The target was a phage tail protein, or possibly one domain of it. The binding site spanned a helical stretch, an adjoining loop and neighboring strands, and the binder was an antibody Fv.

Target sequence: MDIDQIIKTAVEPIVPVCVIDVYGGDATDFCVYTYTETPEDFGDDEPRAIRYTVRLHWCFPWKPGVTASPEVKAKKKQLKHALHAAGLTYPTVSSAGDDQWAELVFEAEYIDGDV

Starting design: VH: QVQLVQSGAEVKKPGSSVKVSCKASGGSLTHYITGWVRQAPGQGLEWVGSVLAVNGKTNYARKFQGRVTITADKSSNIAYMELTSLRFEDTAVYYCARDISYASEGYEDLADLVLDVWGQGTTVTVSS VL: QSALTQPPSASGSPGQSVTISCTGTYNNIGGDNDVSWYQQHAGKVPKLMIFEDDFRHSGVPDRFSGSKSGNTASLTVSGLQAEDEADYYCSSKDSALDEHVFGGGTKLTVL

Computed backbone of the complex, before any changes:
């Protein structure tokens, strides 16, 4: 399984600009994701599963009240549902932006037992 | 598939305490809110409180504040609810249940629950 | 004294539709707080049916649907079947209390 492909396939239909680690381009509506890998379920010196702890950052321009807007609320739900449908745990969402950028952070896990 | 298995039924006298355990198997409690919900005979569901094991934070319904302690042991994968100064009206089935959403160490909204997986319930009877 | 008000009972005949209401305040349903619905058969544990107002949990038949308008959430059961006879509870966060709250429950009878 390819965790990058799983995340991008889930996210890109909703937010087309979706990159790992850092975004340096000009888009005003984009996602950046990071993850950690934890090898698990060892048998005979080899892991039988990998746990991915995933953070997806959805960034868009800040305006007063933007995070409460119907458009943002709908897209937030779409992202949660798409990540879950792709096999991640249902995500929690927190706000992390500033007065230049609004930012919602989705946190979830994926267990790959096909290693 | 996460399963929650609770400790057995308890018969207690008024003024005593009860501690109910909730052991998860097939998945971890560490990054999930565990909620406690009770149901008195013939009555509805009532939230007692919640704990998030990864950070140890709790939230208790005002009705139980001062009488309830909810804990979770990450290493054993067991959550506990202790209710003290028992009254006859505390007679109920007590459920543990796990929230559907993954929560990181910084998560603090323990009242926002969607209870996906439920334990079988523990009947607590307060009788003289 | 539930923070969320449900009718104590509802009924319908097989194949009909039934709607169960859940009314709260701006501190819970009427605010930015999601509604969940639970089904409980007699003697059984509750089962999550709907969350986030209208999203069906895995394995729940599409004849169960949820909606929300203002301070009122609704669970609609279409194509009513005998197995739908159960108690139904709504729930939401209450932001003023910082508590999770349930409705008082509705006993659905299939005639």
């Amino acid at each position: 399984m390819d965790i990058d492909q799983i995340i991008k396939t889930a996210v890109e239909p909703i937010v087309p600009v979706c990159v790992i680690d850092v975004y340096g381009g000009d888009a005003t509506d984009f996602c950046v994701y990071t993850y950690t890998e934890t090898p698990e379920d060892f048998g005979d010196d080899e892991p039988r599963a990998i746990r991915y702890t995933v953070r997806l950052h959805w960034c868009f321009p800040w305006k007063p009240g933007v995070t409460a807007s119907p458009e943002v609320k709908a897209k937030k739900k779409q992202l949660k549902h798409a990540l879950h449908a792709a096999g991640l745990t249902y995500p929690t969402v927190s706000s992390a932006g500033d007065d230049q950028w609004a930012e919602l952070v989705f946190e979830a896990e994926y267990i790959d037992g096909d290693v | 598939q996460v399963q929650l298995v609770q400790s057995g039924a308890e018969v207690k006298k008024p003024g005593s305490s009860v501690k109910v355990s909730c052991k998860a198997s097939g998945g971890s409690l560490t990054h999930y809110i565990t909620g406690w919900v009770r149901q008195a005979p013939g009555q509805g569901l009532e939230w007692v409180g919640s704990v998030l094991a990864v950070n140890g934070k709790t939230n208790y319904a005002r009705k139980f504040q001062g009488r309830v302690t909810i804990t979770a042991d990450k290493s054993s994968n067991i959550a506990y609810m202790e209710l003290t100064s028992l009254r006859f009206e505390d007679t109920a089935v007590y459920y543990c249940a796990r929230d559907i959403s993954y929560a990181s160490e910084g998560y603090e909204d323990l009242a926002d629950l969607v209870l996906d997986v439920w334990g079988q319930g523990t009947t607590v009877t307060v009788s003289s | 004294q539930s923070a969320l008000t449900q009718p104590p009972s509802a009924s319908g005949s097989p194949g009909q539709s039934v709607t169960i209401s859940c009314t709260g305040t701006y501190n819970n349903i009427g605010g930015d707080n999601d509604v969940s619905w639970y089904q409980q058969h007699a003697g059984k544990v509750p089962k999550l049916m709907i969350f986030e107002d209208d999203f069906r949990h895995s394995g729940v038949p599409d004849r169960f649907s949820g909606s929300k308008s203002g301070n009122t959430a609704s669970l609609t059961v279409s194509g009513l079947q005998a197995e739908d006879e159960a108690d139904y509870y709504c729930s939401s966060k209450d932001s003023a209390l910082d508590e999770h709250v349930f409705g008082g429950g509705t006993k659905l009878t299939v005639l």

Numbering runs sequentially along each chain. Binder residues are marked heavy or light, and unmarked residues belong to the target. All structures and effects came from computation, and none was measured in an experiment.

In the starting model, CDR-H3 lay against Y90, T92 and the strand carrying E107 and E109, while the light chain met Y90 and the helical residues K73, K77, K80 and H81.

## Candidate 1

Heavy S104→K was computed to be unfavorable. In CDR-H3, the serine had hydrogen-bonded to E107, whereas the lysine packed against that glutamate and formed a salt bridge. The cost of desolvating and ordering a long, charged side chain may have outweighed the attraction. The starting design remained the running best.

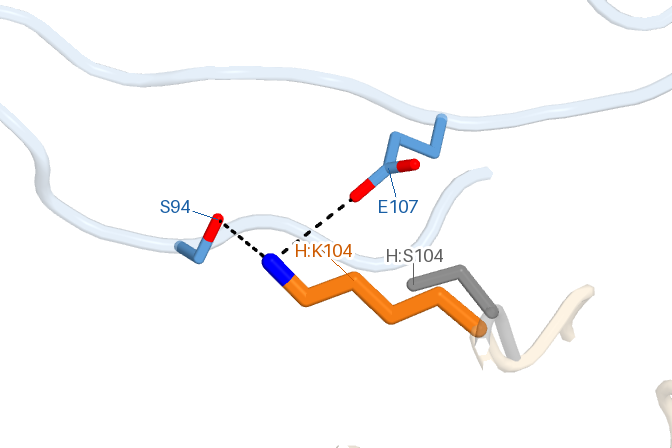
Heavy S104→K near target S94 and E107, with the old side chain gray, the new one orange and target residues blue. In every panel, a dashed line is a polar contact in that particular model; only those that persist from model to model count as bonds in the text.

## Candidate 2

Heavy Y107→L + light F55→W was predicted to destabilize the complex and was dropped. The CDR-H3 tyrosine had rested on T92, which the shorter leucine only grazed. In CDR-L2, tryptophan lay against H81 as phenylalanine had. Reduced coverage of T92 was a plausible cause, but the two mutations were not separated.

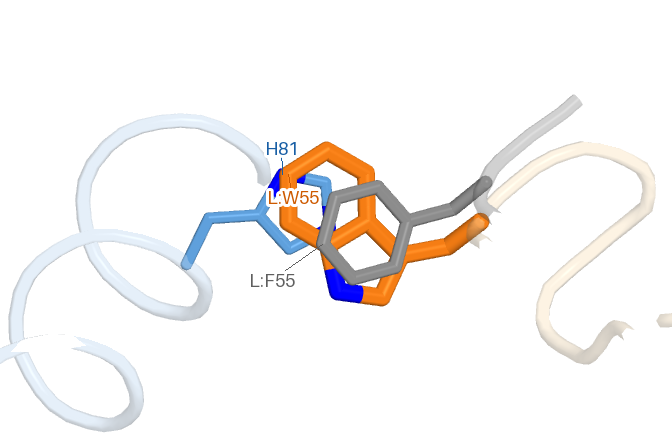
Light F55→W beside target H81.

## Candidate 3

Heavy Y102→F + light F51→P was computed to be strongly unfavorable, and no reliable pose emerged. Heavy Y102 in CDR-H3 had packed against T53, E107, A108 and E109, with its backbone hydrogen-bonded to Y90 and T92. Light F51, a framework residue, had leaned on Y90. Phenylalanine removed only a hydroxyl, while proline removed an aromatic ring and restricted the backbone. The latter seemed more disruptive, though neither was tested alone. The pair was discarded.

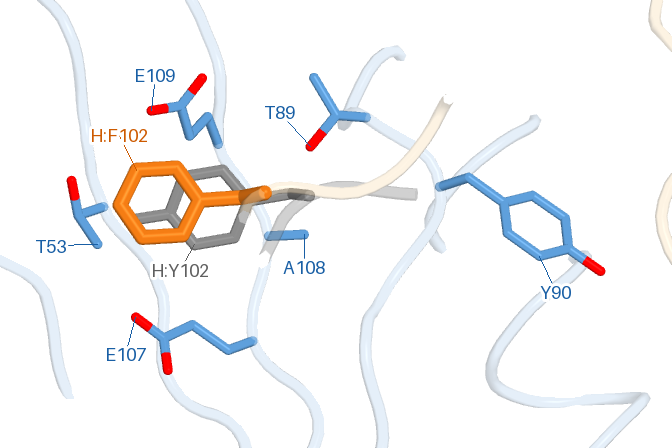
Heavy Y102→F with target T53, T89, Y90, E107, A108 and E109.

## Candidate 4

Heavy I100→W + heavy S101→L was predicted to destabilize the complex severely and was set aside. Heavy I100 had packed against Y90, and heavy S101 had brushed Y90, P91 and T92. The variant could not be placed with confidence. Enlarging two adjacent CDR-H3 residues may have left the loop unable to approach this surface closely.

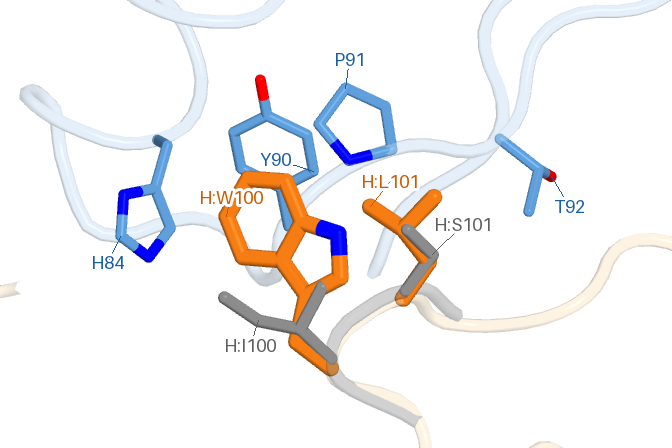
Heavy I100→W + heavy S101→L, laid onto the earlier design's pose, with target H84, Y90, P91 and T92.

## Candidate 5

On its own, heavy S101→T was computed to be highly unfavorable. Threonine packed against T92, where serine had made only glancing contact, so the contacts did not explain the loss. Branching so near the backbone might have strained the loop beside the hydrogen bonds of heavy Y102. Serine was retained.

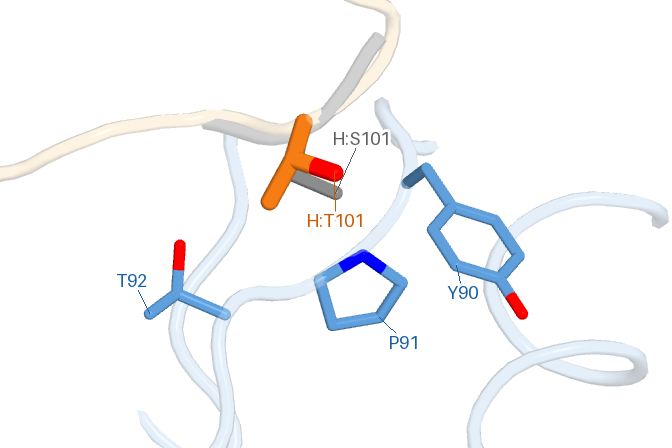
Heavy S101→T near target Y90, P91 and T92.

## Candidate 6

Heavy S101→W + heavy Y102→R was predicted to destabilize the complex, and the pose shifted. The tryptophan settled against H81, H84 and Y90. The arginine kept the backbone bond to Y90 but left the E107–E109 strand, packing on H84, G87 and T89 and hydrogen-bonding to the backbone of H84, G87 and L88. Heavy S104 switched from E107 to T89. Heavy I100 lost Y90, and light D32 lost its salt bridge with K73. The new contacts apparently did not repay those surrendered, and the running best stood.

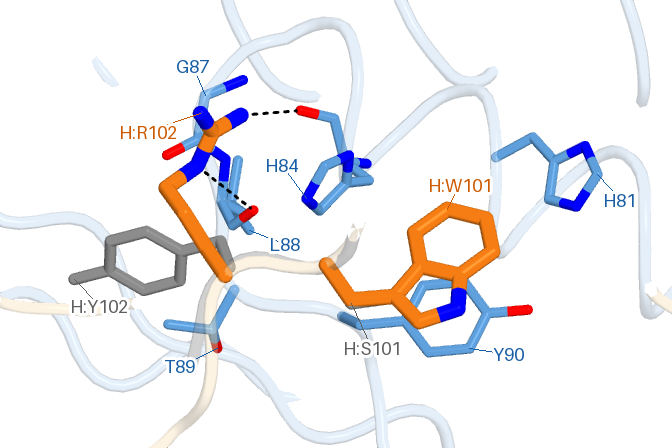
Heavy S101→W + heavy Y102→R, with the old binder laid onto the new pose, near target H81, H84, G87, L88, T89 and Y90.

## Candidate 7

For heavy Y102→R + light D32→S, the computed effect was strongly unfavorable, with no dependable pose. The pair removed both the ring lying across the target strands and the CDR-L1 carboxylate paired with K73. Weakening two separate anchors could account for the result, and neither mutation was kept.

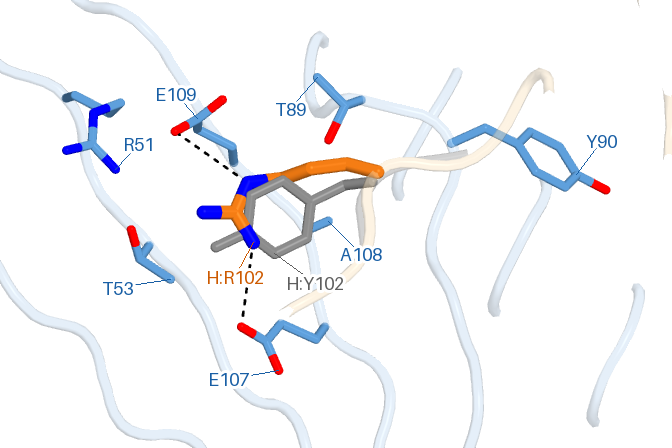
Heavy Y102→R with target R51, T53, T89, Y90, E107, A108 and E109.

## Candidate 8

Heavy Y32→H was predicted to stabilize the complex and became the running best. This CDR-H1 position lay at the rim of the interface, where tyrosine had skimmed T89 and E109 and histidine skimmed only T89. It formed no new contact to explain the gain, which may have been indirect.

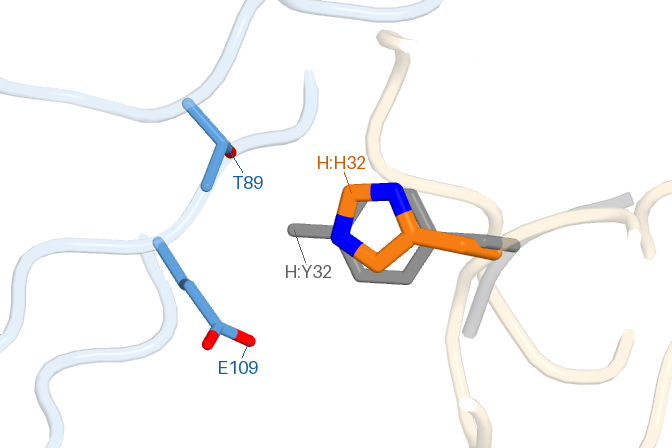
Heavy Y32→H near target T89 and E109.

## Candidate 9

Light F55→L was computed to be strongly unfavorable and was not adopted. Leucine still packed against H81 and also reached K77, but nearby light E52 lost its hydrogen bond to H81. The flat phenyl ring may have held the histidine in position for that bond better than a branched aliphatic group could.

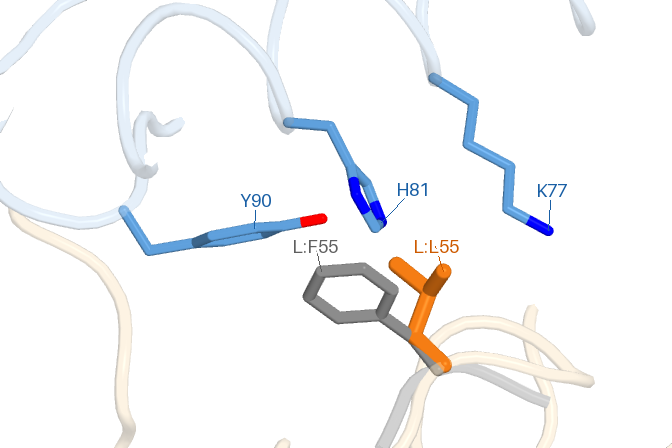
Light F55→L with target K77, H81 and Y90.

## Candidate 10

Heavy S101→G + light F51→W was predicted to destabilize the complex greatly, leaving the pose uncertain. Glycine could have loosened CDR-H3 beside Y90, P91 and T92, while tryptophan could have crowded the place where light F51 had met Y90. Their contributions could not be distinguished, and both were dropped.

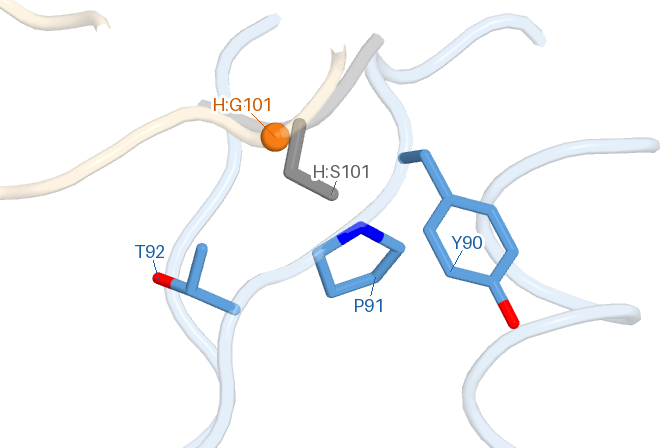
Heavy S101→G near target Y90, P91 and T92.

## Candidate 11

Heavy Y102→R + light D32→S, now on the running best carrying heavy H32, was computed to be highly unfavorable, again without a trustworthy pose. The aromatic packing on E107, A108 and E109 and the acidic partner of K73 were removed as before. The altered CDR-H1 did not rescue the pair, which was rejected.

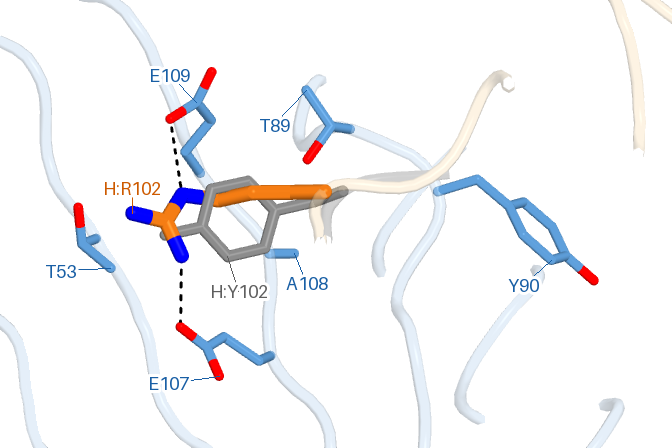
Heavy Y102→R with target T53, T89, Y90, E107, A108 and E109.

## Candidate 12

Heavy G106→Y + light A96→S was computed to be roughly neutral. Neither position, in CDR-H3 and CDR-L3 respectively, held a persistent contact with the target before or after mutation, which probably explained why even a large added ring was tolerated. The running best was unchanged.

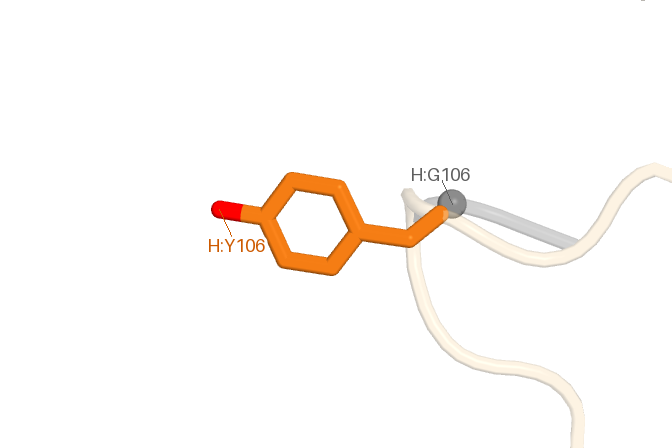
Heavy G106→Y, with no target residue close enough to be drawn.

## Candidate 13

Heavy Y102→W + heavy G106→N was predicted to stabilize the complex, and both mutations were carried forward. In the running best, tyrosine had packed against E107, A108 and E109. Tryptophan kept these contacts, extended to T53 and T89, and hydrogen-bonded to E109. Its backbone retained the bonds to Y90 and T92 and added one to the T92 backbone. An indole offers a broad face and an NH donor, which suit this mixed acidic and nonpolar patch. Heavy N106 stayed clear of the target, so tryptophan was the likelier contributor, although an effect of asparagine on loop shape could not be excluded.

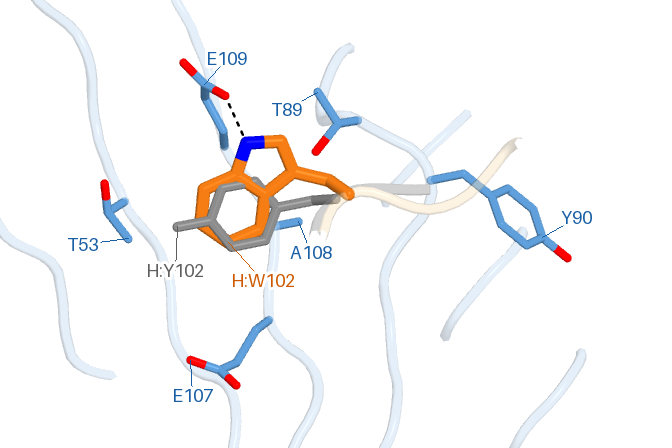
Heavy Y102→W with target T53, T89, Y90, E107, A108 and E109.

## Candidate 14

Heavy H31→N + heavy H32→Y was computed to be favorable and became the running best. The second mutation restored the original tyrosine, which lightly touched T89, where histidine no longer held a stable contact. Heavy position 31 made no lasting contact in either form. Elsewhere, heavy S101 now packed against T92, suggesting that CDR-H1 influenced how CDR-H3 was seated, though neither mutation could be credited alone.

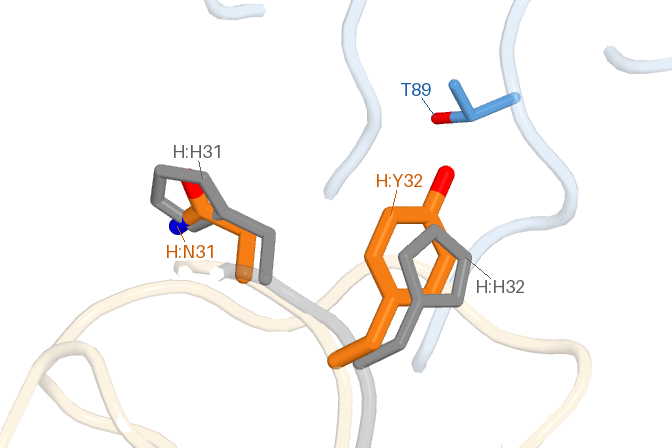
Heavy H31→N + heavy H32→Y near target T89.

## Final design and target preferences

Candidate 14 was the best design overall, differing from the start by heavy H31→N + heavy Y102→W + heavy G106→N. Its interface was modelled with confidence, and it was predicted to be far more favorable than the start.

Final design: VH: QVQLVQSGAEVKKPGSSVKVSCKASGGSLTNYITGWVRQAPGQGLEWVGSVLAVNGKTNYARKFQGRVTITADKSSNIAYMELTSLRFEDTAVYYCARDISWASENYEDLADLVLDVWGQGTTVTVSS VL: QSALTQPPSASGSPGQSVTISCTGTYNNIGGDNDVSWYQQHAGKVPKLMIFEDDFRHSGVPDRFSGSKSGNTASLTVSGLQAEDEADYYCSSKDSALDEHVFGGGTKLTVL

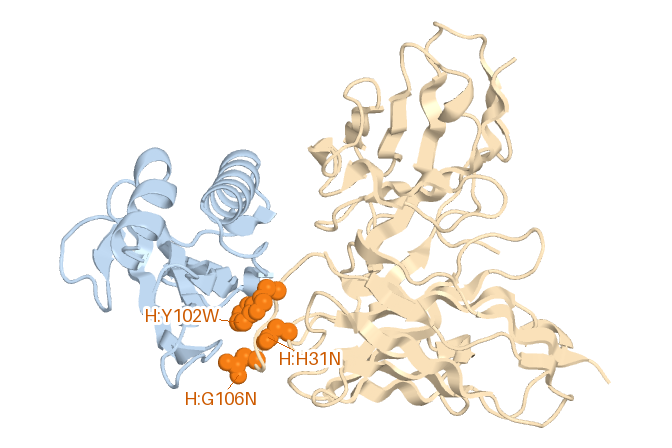
The final complex, with the target pale blue, the binder pale orange and side chains that differ from the start as orange spheres.

On the strand side, the predictions favored a large aromatic at heavy 102, with tryptophan in the best design covering T53, T89 and E107–E109 while its backbone paired with Y90 and T92. Around it they favored serine at heavy 101, serine at heavy 104 to bond with E107, and tyrosine at heavy 107 against T92. Y90 was flanked by the hydrophobic heavy I100 and light F51.

On the helical side, the favored designs kept acidic light D32 opposite K73, acidic light E52 pairing with K80 and hydrogen-bonding to K77, H81 and Y90, and aromatic light F55 against H81.

Single mutations argued against threonine at heavy 101, lysine at heavy 104 and leucine at light 55. Arginine at heavy 102 and replacements of heavy I100, heavy Y107, light D32 or light F51 were disfavored only as parts of pairs, making those cautions less certain. Heavy 31, 32 and 106 tolerated change, but an added contact or complementary charge did not by itself ensure a predicted gain.